The binder covers a surface of a Staphylococcaceae Staygreen domain-containing protein formed by neighbouring strands, the loops beside them and exposed helices.

Target sequence: MGLDMYIYLEDKETKEVIEYSYYRKFNALQGYFVKQYELENCGKVQLTYEMINDIYLMLNEIRHNPEKAHLLMPTFPGPFFGSYKYDQIYHAYVHQAAGDFYHAKFLDYEKYNLYFSSDW

Starting binder sequence: MIQEVIEEIFKIIRPFRKKVGEIVVRLHDGEIHIRARNTDGTDEFIKTLKEHGFTVEEEEDEILATRKDDYHLLFENQ

Predicted structure:
Amino acid sequence: MGLDMYIYLEDKETKEVIEYSYYRKFNALQGYFVKQYELENCGKVQLTYEMINDIYLMLNEIRHNPEKAHLLMPTFPGPFFGSYKYDQIYHAYVHQAAGDFYHAKFLDYEKYNLYFSSDW
Amino acid sequence: MIQEVIEEIFKIIRPFRKKVGEIVVRLHDGEIHIRARNTDGTDEFIKTLKEHGFTVEEEEDEILATRKDDYHLLFENQ
């Protein structure tokens, strides 16, 4: 029970899909997508290169300046969304997501779609 | 580097999409995880996965193949 978040990668030609990334109860990232992109429960947001670059830069800034976490990507309350502290778990997810979004910058967006989806 | 990994994954699984049920691919922390049903058509898929460096665990109903990949190391220097 609780917040599950996915990044799916889809081949545009074949429609084949892989689960590029997965996060559980990383409510701060969920909040970012709600506020910036109006994500709804069971909805999805297609990711452009510009969005991926923007999100990477935000995550990497937090990774290098953890005291800015509450300003750059505040925790986001919801039912069973996990901890709202900027603790070791929060920063472990920042590290994981920064890597995922870093690598996504080098995908061929003429060939692949990426999209963020969550449910709770 | 991630692009080449994604292309390789799709090349590996594409011939088996109709032969092997419920192939699911997940990337996690420099590991590639491939899960699928364990049916009559699965033996050739397992052989192909092993040829591409995957370690394959077989259960009665499903398989789980894993392979570590070095693409994640490029991020650690950022």

The binder's helix 1 and strand 1 lie mainly against the target's strands, and helix 3 meets its helices. All structures here, like every reported gain, loss or neutral effect, are computational estimates rather than measurements. Each mutant is compared with the parent sequence, the best design so far, which is retained unless stated otherwise. Mutations are always in the binder, and the residues it contacts belong to the target.

## Position 13

The mutation p.Ile13Thr replaces a helix 1 residue with no steady target contact. Predicted affinity rises, and this mutant becomes the parent sequence. Thr13 makes no steady contact either, but binder Met1 gains target Phe106, while binder Ile6 and Ile9 gain target Ile18. The benefit is probably indirect, perhaps a better-seated helix.

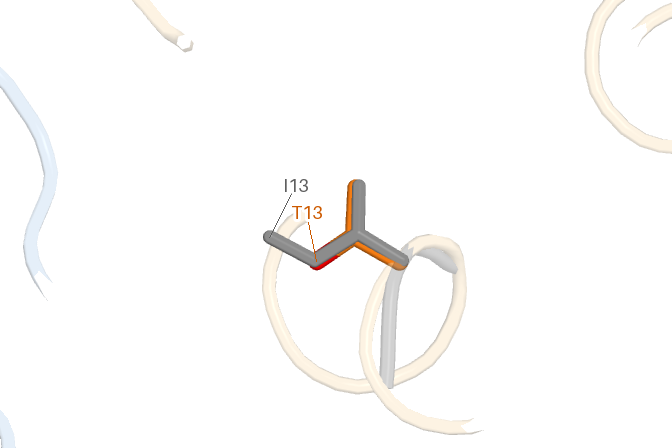
Close-up of p.Ile13Thr, with the old side chain gray and the new one orange; target residues, blue in other close-ups, are too distant to be drawn. Dashes in these pictures mark polar contacts in a single prediction; the text follows the consensus of the predictions, so the two can differ.

## Positions 10 and 14

In helix 1, p.Phe10Arg replaces a ring resting on target Leu9, Asp11, Glu16, Ile18 and Tyr112, while p.Arg14Gln removes a charge paired with Asp11 and Glu16. Predicted recognition is poorer than in the parent sequence. Arg10 pairs with Asp11 but otherwise touches only Tyr112, and Gln14 grazes Glu16. Lost packing, lost salt bridges or both may be responsible.

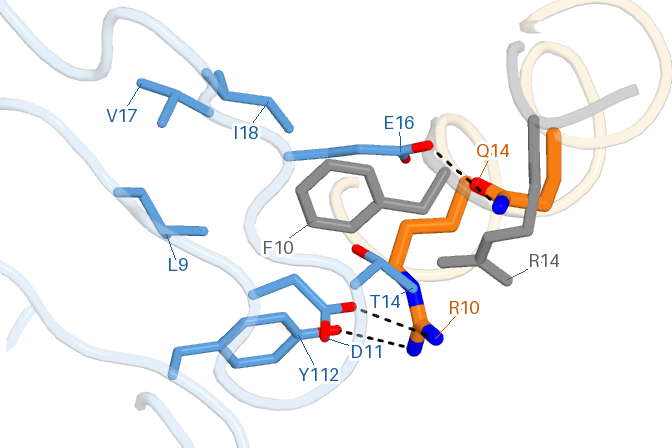
Mutations p.Phe10Arg and p.Arg14Gln, with target Leu9, Asp11, Glu16, Ile18 and Tyr112.

## Positions 75 and 76

Helix 3 receives p.Phe75Ile and p.Glu76Leu. Phe75 lies against target Tyr56, Arg63, Ala98, Gly99 and Tyr102, whereas Glu76 only brushes His95. Together, the mutations push predicted binding downward. Ile75 hardly reaches Tyr102, and although Leu76 finds Ala98 and Tyr102, it apparently cannot replace the ring.

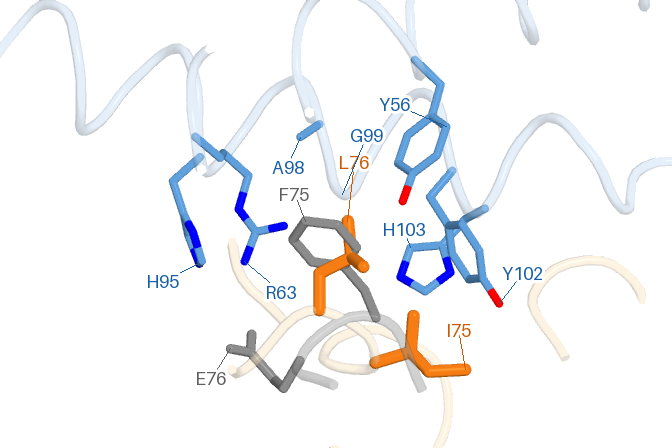
Mutations p.Phe75Ile and p.Glu76Leu, with target Tyr56, Arg63, His95, Ala98 and Tyr102.

## Position 7

In helix 1, p.Glu7Gln neutralises a residue salt-bridged to target Lys111. This binder likely ranks alongside the parent sequence. Gln7 only skims Lys111 and Tyr112, suggesting that the bridge contributes little.

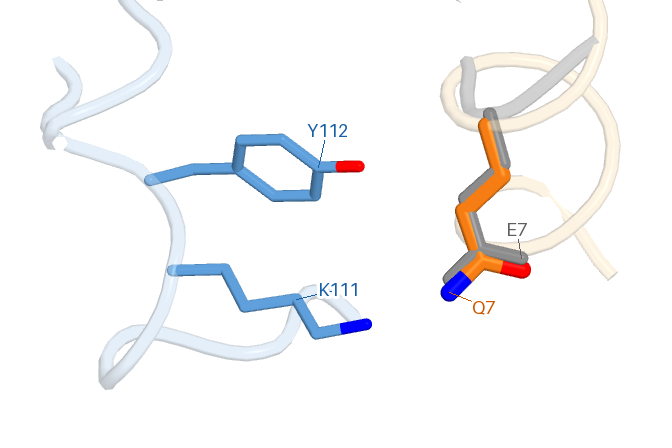
Mutation p.Glu7Gln, with target Lys111 and Tyr112.

## Position 27

The mutation p.Leu27Val shortens a loop residue that contacts target Tyr20 and forms a backbone hydrogen bond with Glu19. Compared with the parent sequence, it produces looser modelled binding. Val27 keeps the bond but loses Tyr20, so that packing probably matters.

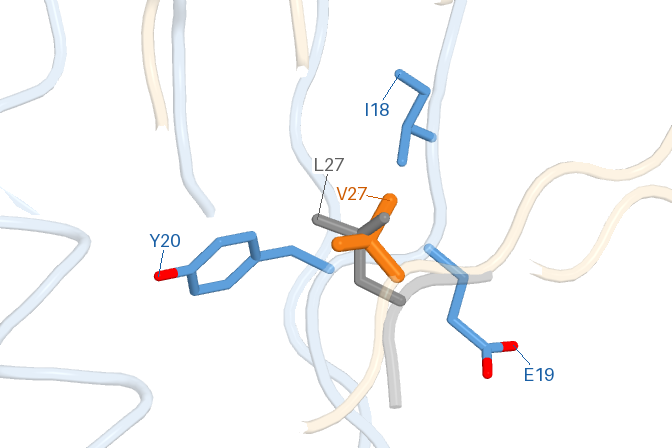
Mutation p.Leu27Val, with target Ile18, Glu19 and Tyr20.

## Positions 7 and 10

Here p.Glu7Met replaces the partner of target Lys111, and p.Phe10Asn the ring over Leu9, Ile18 and Tyr112. Predicted affinity falls sharply. Met7 grazes Lys111 and Tyr112, and Asn10 retains only Glu16. Since the Lys111 bridge appeared dispensable, the missing ring is the likelier cause.

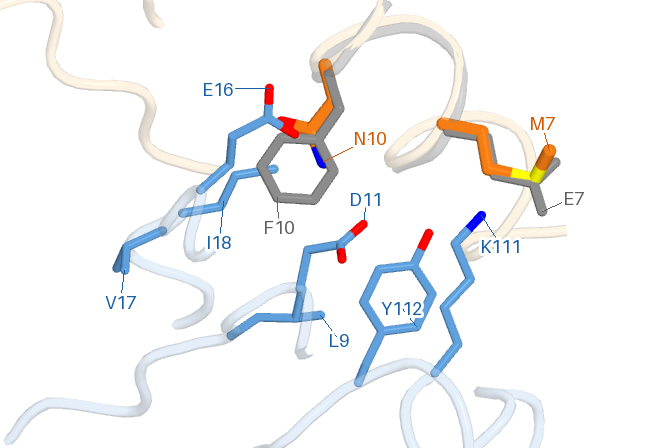
Mutations p.Glu7Met and p.Phe10Asn, with target Leu9, Glu16, Ile18, Lys111 and Tyr112.

## Position 76

The mutation p.Glu76Arg reverses a helix 3 charge in marginal contact with target His95. Computed recognition roughly equals that of the parent sequence. Arg76 finds no steady partner, and binder Phe75 loses target Tyr56 without evident cost.

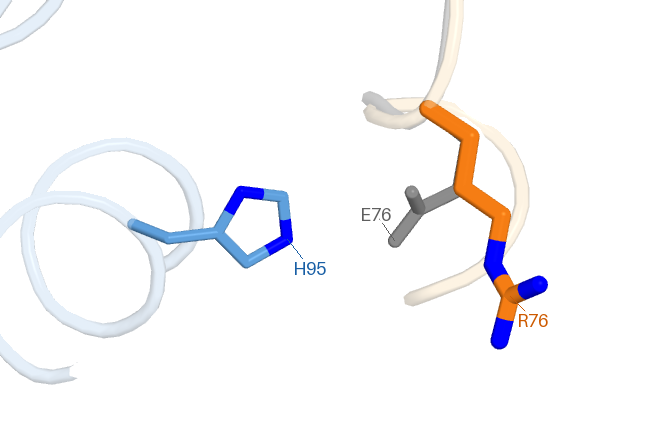
Mutation p.Glu76Arg, with target His95.

## Position 76 revisited

With p.Glu76Met, the same residue beside target His95 becomes hydrophobic. In essence, predicted binding stays put. Met76 also lacks steady contacts, consistent with a peripheral position.

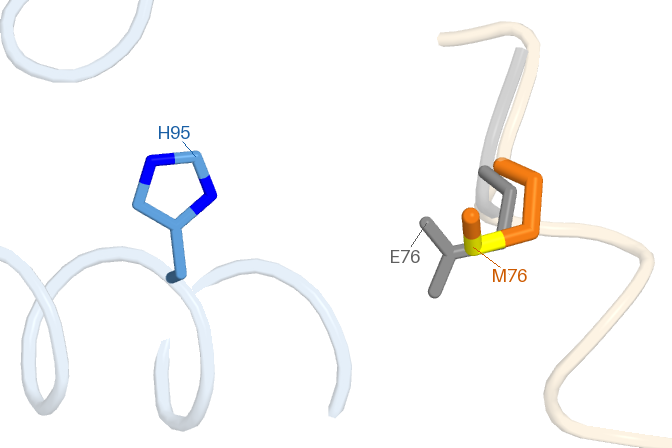
Mutation p.Glu76Met, with target His95.

## Positions 10 and 74

The mutation p.Phe10Tyr adds a hydroxyl to the ring over target Leu9, Ile18 and Tyr112, while p.Leu74Phe enlarges a helix 3 residue that skims Tyr102 and His103. The mutant is expected to rank level with the parent sequence. Tyr10 preserves the packing and hydrogen-bonds to the Glu16 backbone; Phe74 has no steady contact. Either aromatic ring seems to suit position 10.

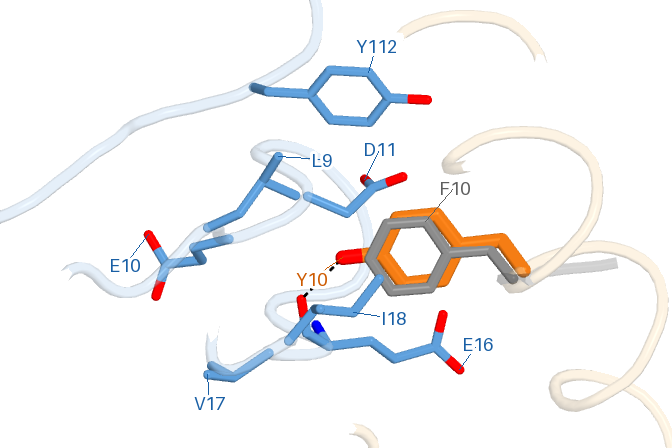
Mutation p.Phe10Tyr, with target Leu9, Asp11, Glu16, Ile18 and Tyr112.

## Positions 14 and 25

Here p.Arg14Phe replaces the partner of target Asp11 and Glu16. In strand 1, p.Val25Trp replaces a residue that touches Ile18 and pairs backbones with Glu19. The combination produces much looser predicted binding. Phe14 merely brushes Glu16, and although Trp25 still touches Ile18, positions 25 and 27 both lose their bonds to Glu19. The bulky indole may disturb strand pairing, compounding the lost salt bridges.

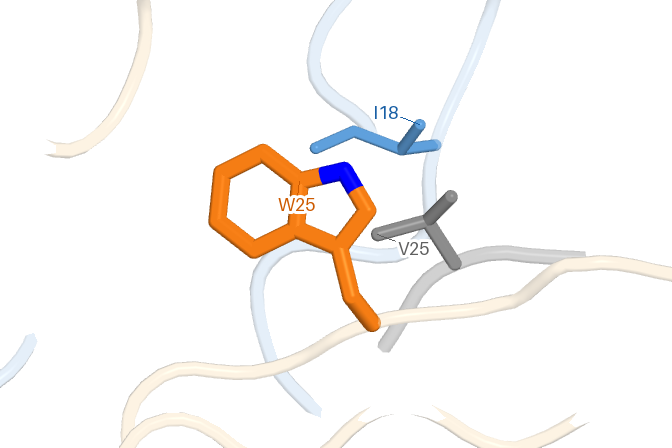
Mutation p.Val25Trp, with target Ile18.

## Position 27 revisited

The mutation p.Leu27Trp enlarges the loop residue that meets target Glu19 and Tyr20. Modelled affinity declines. Trp27 keeps Tyr20 but loses the backbone bond, while binder Ile6 and Ile9 leave target Ile18 and binder Glu22 approaches the like-charged Glu19. The large ring probably displaces the binder.

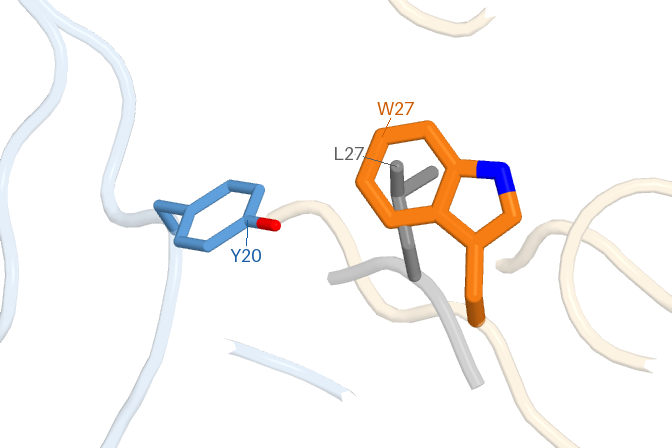
Mutation p.Leu27Trp, with target Tyr20 and the old binder superposed on the new pose.

## Position 7 revisited

With p.Glu7Asp, the acid paired with target Lys111 is shortened. Predicted recognition is about equal to that of the parent sequence. Asp7 keeps the bridge and adds a hydrogen bond to Tyr112, so polar contacts here again seem to count for little.

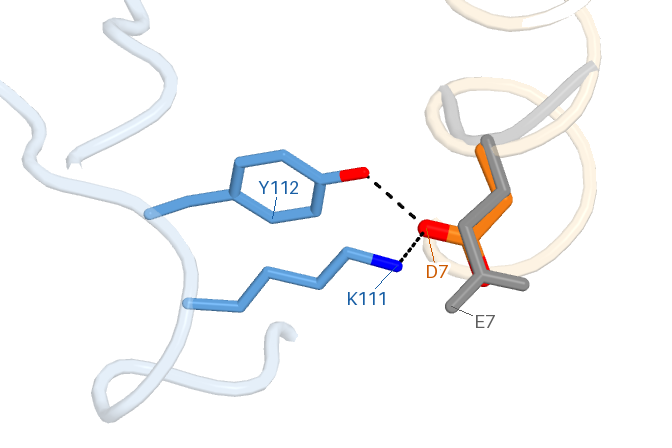
Mutation p.Glu7Asp, with target Lys111 and Tyr112.

## Positions 6 and 71

In helix 1, p.Ile6Asp alters a residue set against target Leu9, Ile18 and Tyr112; in helix 3, p.Tyr71Leu replaces a ring on His103. These mutations drive predicted binding steeply downward. No reliable binding arrangement emerges, so new contacts cannot be assigned. A charge in a hydrophobic patch is a plausible cause, though the lost ring may contribute.

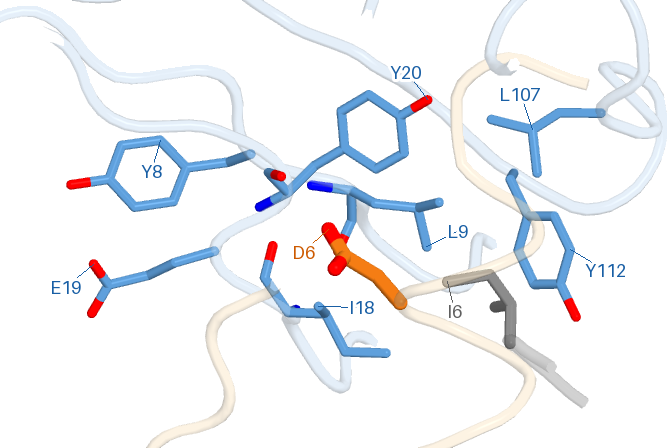
Mutation p.Ile6Asp, superposed on the earlier design's pose, with target Leu9, Ile18, Tyr20 and Tyr112.

## Positions 3 and 9

The mutations p.Gln3Asn and p.Ile9Val shorten helix 1 residues. Gln3 touches target Asp108 and Tyr112 and bonds to the Asp108 backbone; Ile9 rests on Ile18. The mutant likely ranks below the parent sequence. Asn3 bonds to the Phe106 and Asp108 backbones but loses Tyr112, while Val9 scarcely reaches Ile18, which binder Ile6 also leaves. Thinner packing may outweigh the added bonding.

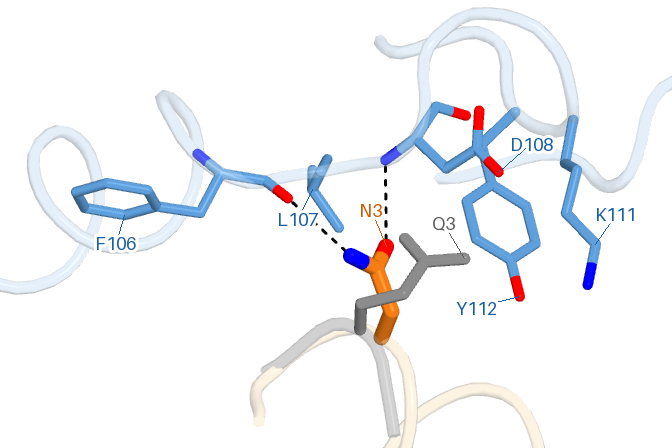
Mutation p.Gln3Asn, with target Phe106, Leu107, Asp108 and Tyr112.

## Positions 3 and 75

Here p.Gln3Lys changes the residue at target Asp108 and Tyr112, and p.Phe75Leu the ring lying between Tyr56 and Tyr102. The pair produces weaker computed binding. Lys3 still touches Asp108 but loses the hydrogen bond and Tyr112; Leu75 keeps all but Tyr56. Since Tyr56 was lost harmlessly before, position 3 may bear part of the cost.

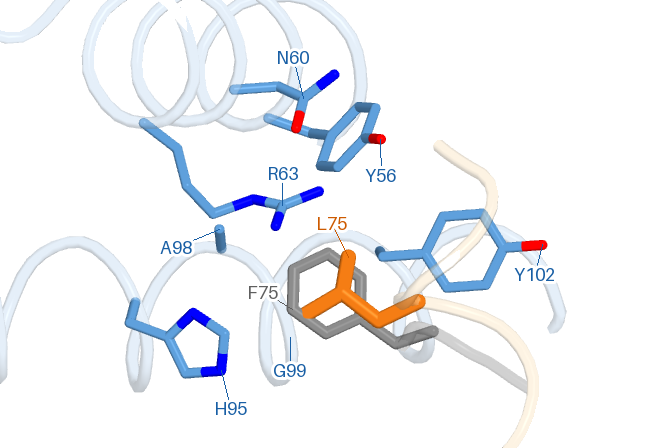
Mutation p.Phe75Leu, with target Tyr56, Arg63, Ala98, Gly99 and Tyr102.

## Positions 25 and 27

The mutations p.Val25Leu and p.Leu27Pro alter residues that touch target Ile18 and Tyr20, respectively, and both pair backbones with Glu19. Predicted affinity rises, and this mutant becomes the parent sequence. Leu25 keeps its contacts and adds Tyr20, while Pro27 lies against Tyr20, Asp100 and His103. Proline cannot donate a backbone hydrogen bond, but binder Ile23 now pairs with Glu19 and touches Ile18. Broader packing with preserved strand pairing probably outweighs a lost bridge between binder Arg17 and target Glu16, though neither mutation is tested alone.

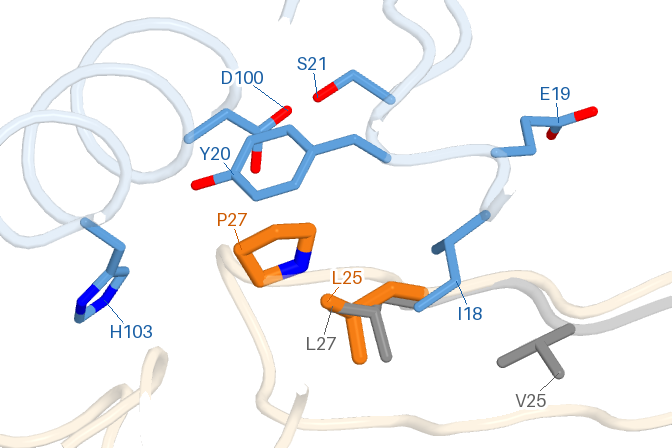
Mutations p.Val25Leu and p.Leu27Pro, with target Ile18, Glu19, Tyr20, Asp100 and His103 and the old binder superposed on the new pose.

## Positions 26 and 75

In strand 1, p.Arg26Tyr replaces a residue salt-bridged to target Glu19, while p.Phe75Asp replaces the ring on the target's helices. Predicted recognition is poorer than in the new parent sequence. Tyr26 hydrogen-bonds to Glu19 and spreads along the strand to Tyr22, but Asp75 only grazes Arg63. The vacated helical patch is the likelier explanation.

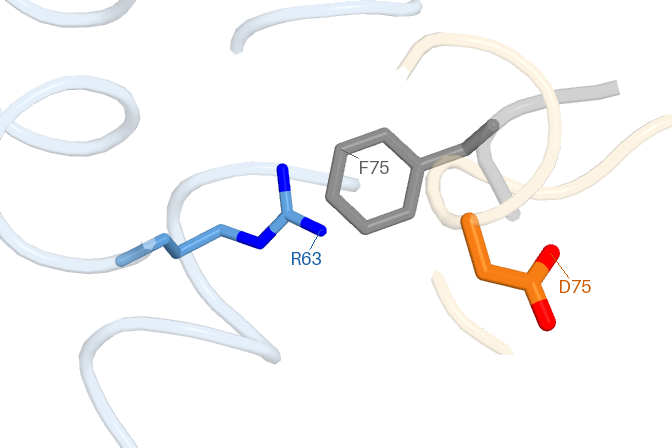
Mutation p.Phe75Asp, with target Arg63 and the old binder superposed on the new pose.

## Positions 9 and 71

The mutation p.Ile9Phe enlarges a residue now only brushing target Ile18, and p.Tyr71His changes the ring on His103. Together they push predicted binding far downward. Neither new residue has a steady contact, and binder Arg14 stops packing against target Glu16. These modest losses do not fully explain the drop.

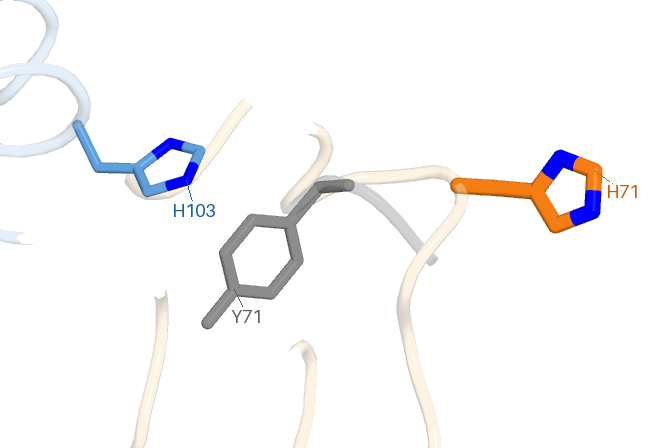
Mutation p.Tyr71His, with target His103.

## What the predictions favor

The best design carries p.Ile13Thr, p.Val25Leu and p.Leu27Pro. It ranks far above the start in predicted binding, with a confidently modelled interface.

Final binder sequence: MIQEVIEEIFKITRPFRKKVGEIVLRPHDGEIHIRARNTDGTDEFIKTLKEHGFTVEEEEDEILATRKDDYHLLFENQ

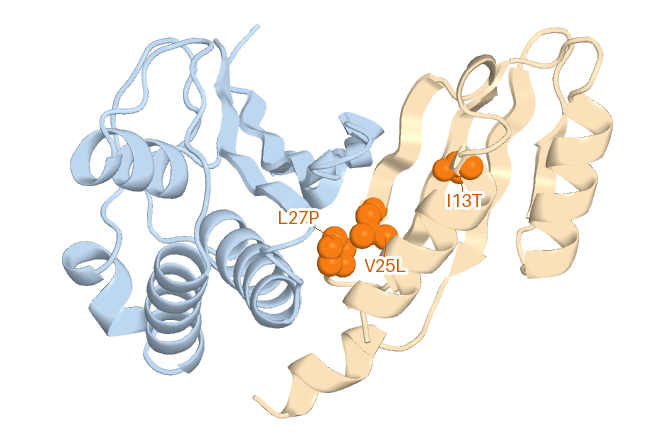
The final complex, with the target pale blue, the binder pale orange and side chains differing from the start as orange spheres.

The predictions favor hydrophobic cover of target Leu9, Ile18 and Tyr112, supplied by binder Ile6 and an aromatic residue at position 10, and binder Phe75 against the target's helices. They also favor backbone pairing with target Glu19, with binder Leu25 and Pro27 together covering Tyr20, and threonine at position 13. Binder Gln3, Ile9, Arg14 and Tyr71 are worth keeping, although, like Ile6, Phe10 and Phe75, they are only changed in double mutants. Positions 7 and 76 appear tolerant.

The predictions discourage tryptophan at binder positions 25 and 27, valine at 27, charge at 6, and trading the rings at 10 and 75 for non-aromatic side chains, since added polar contacts do not appear to repay lost packing on this surface.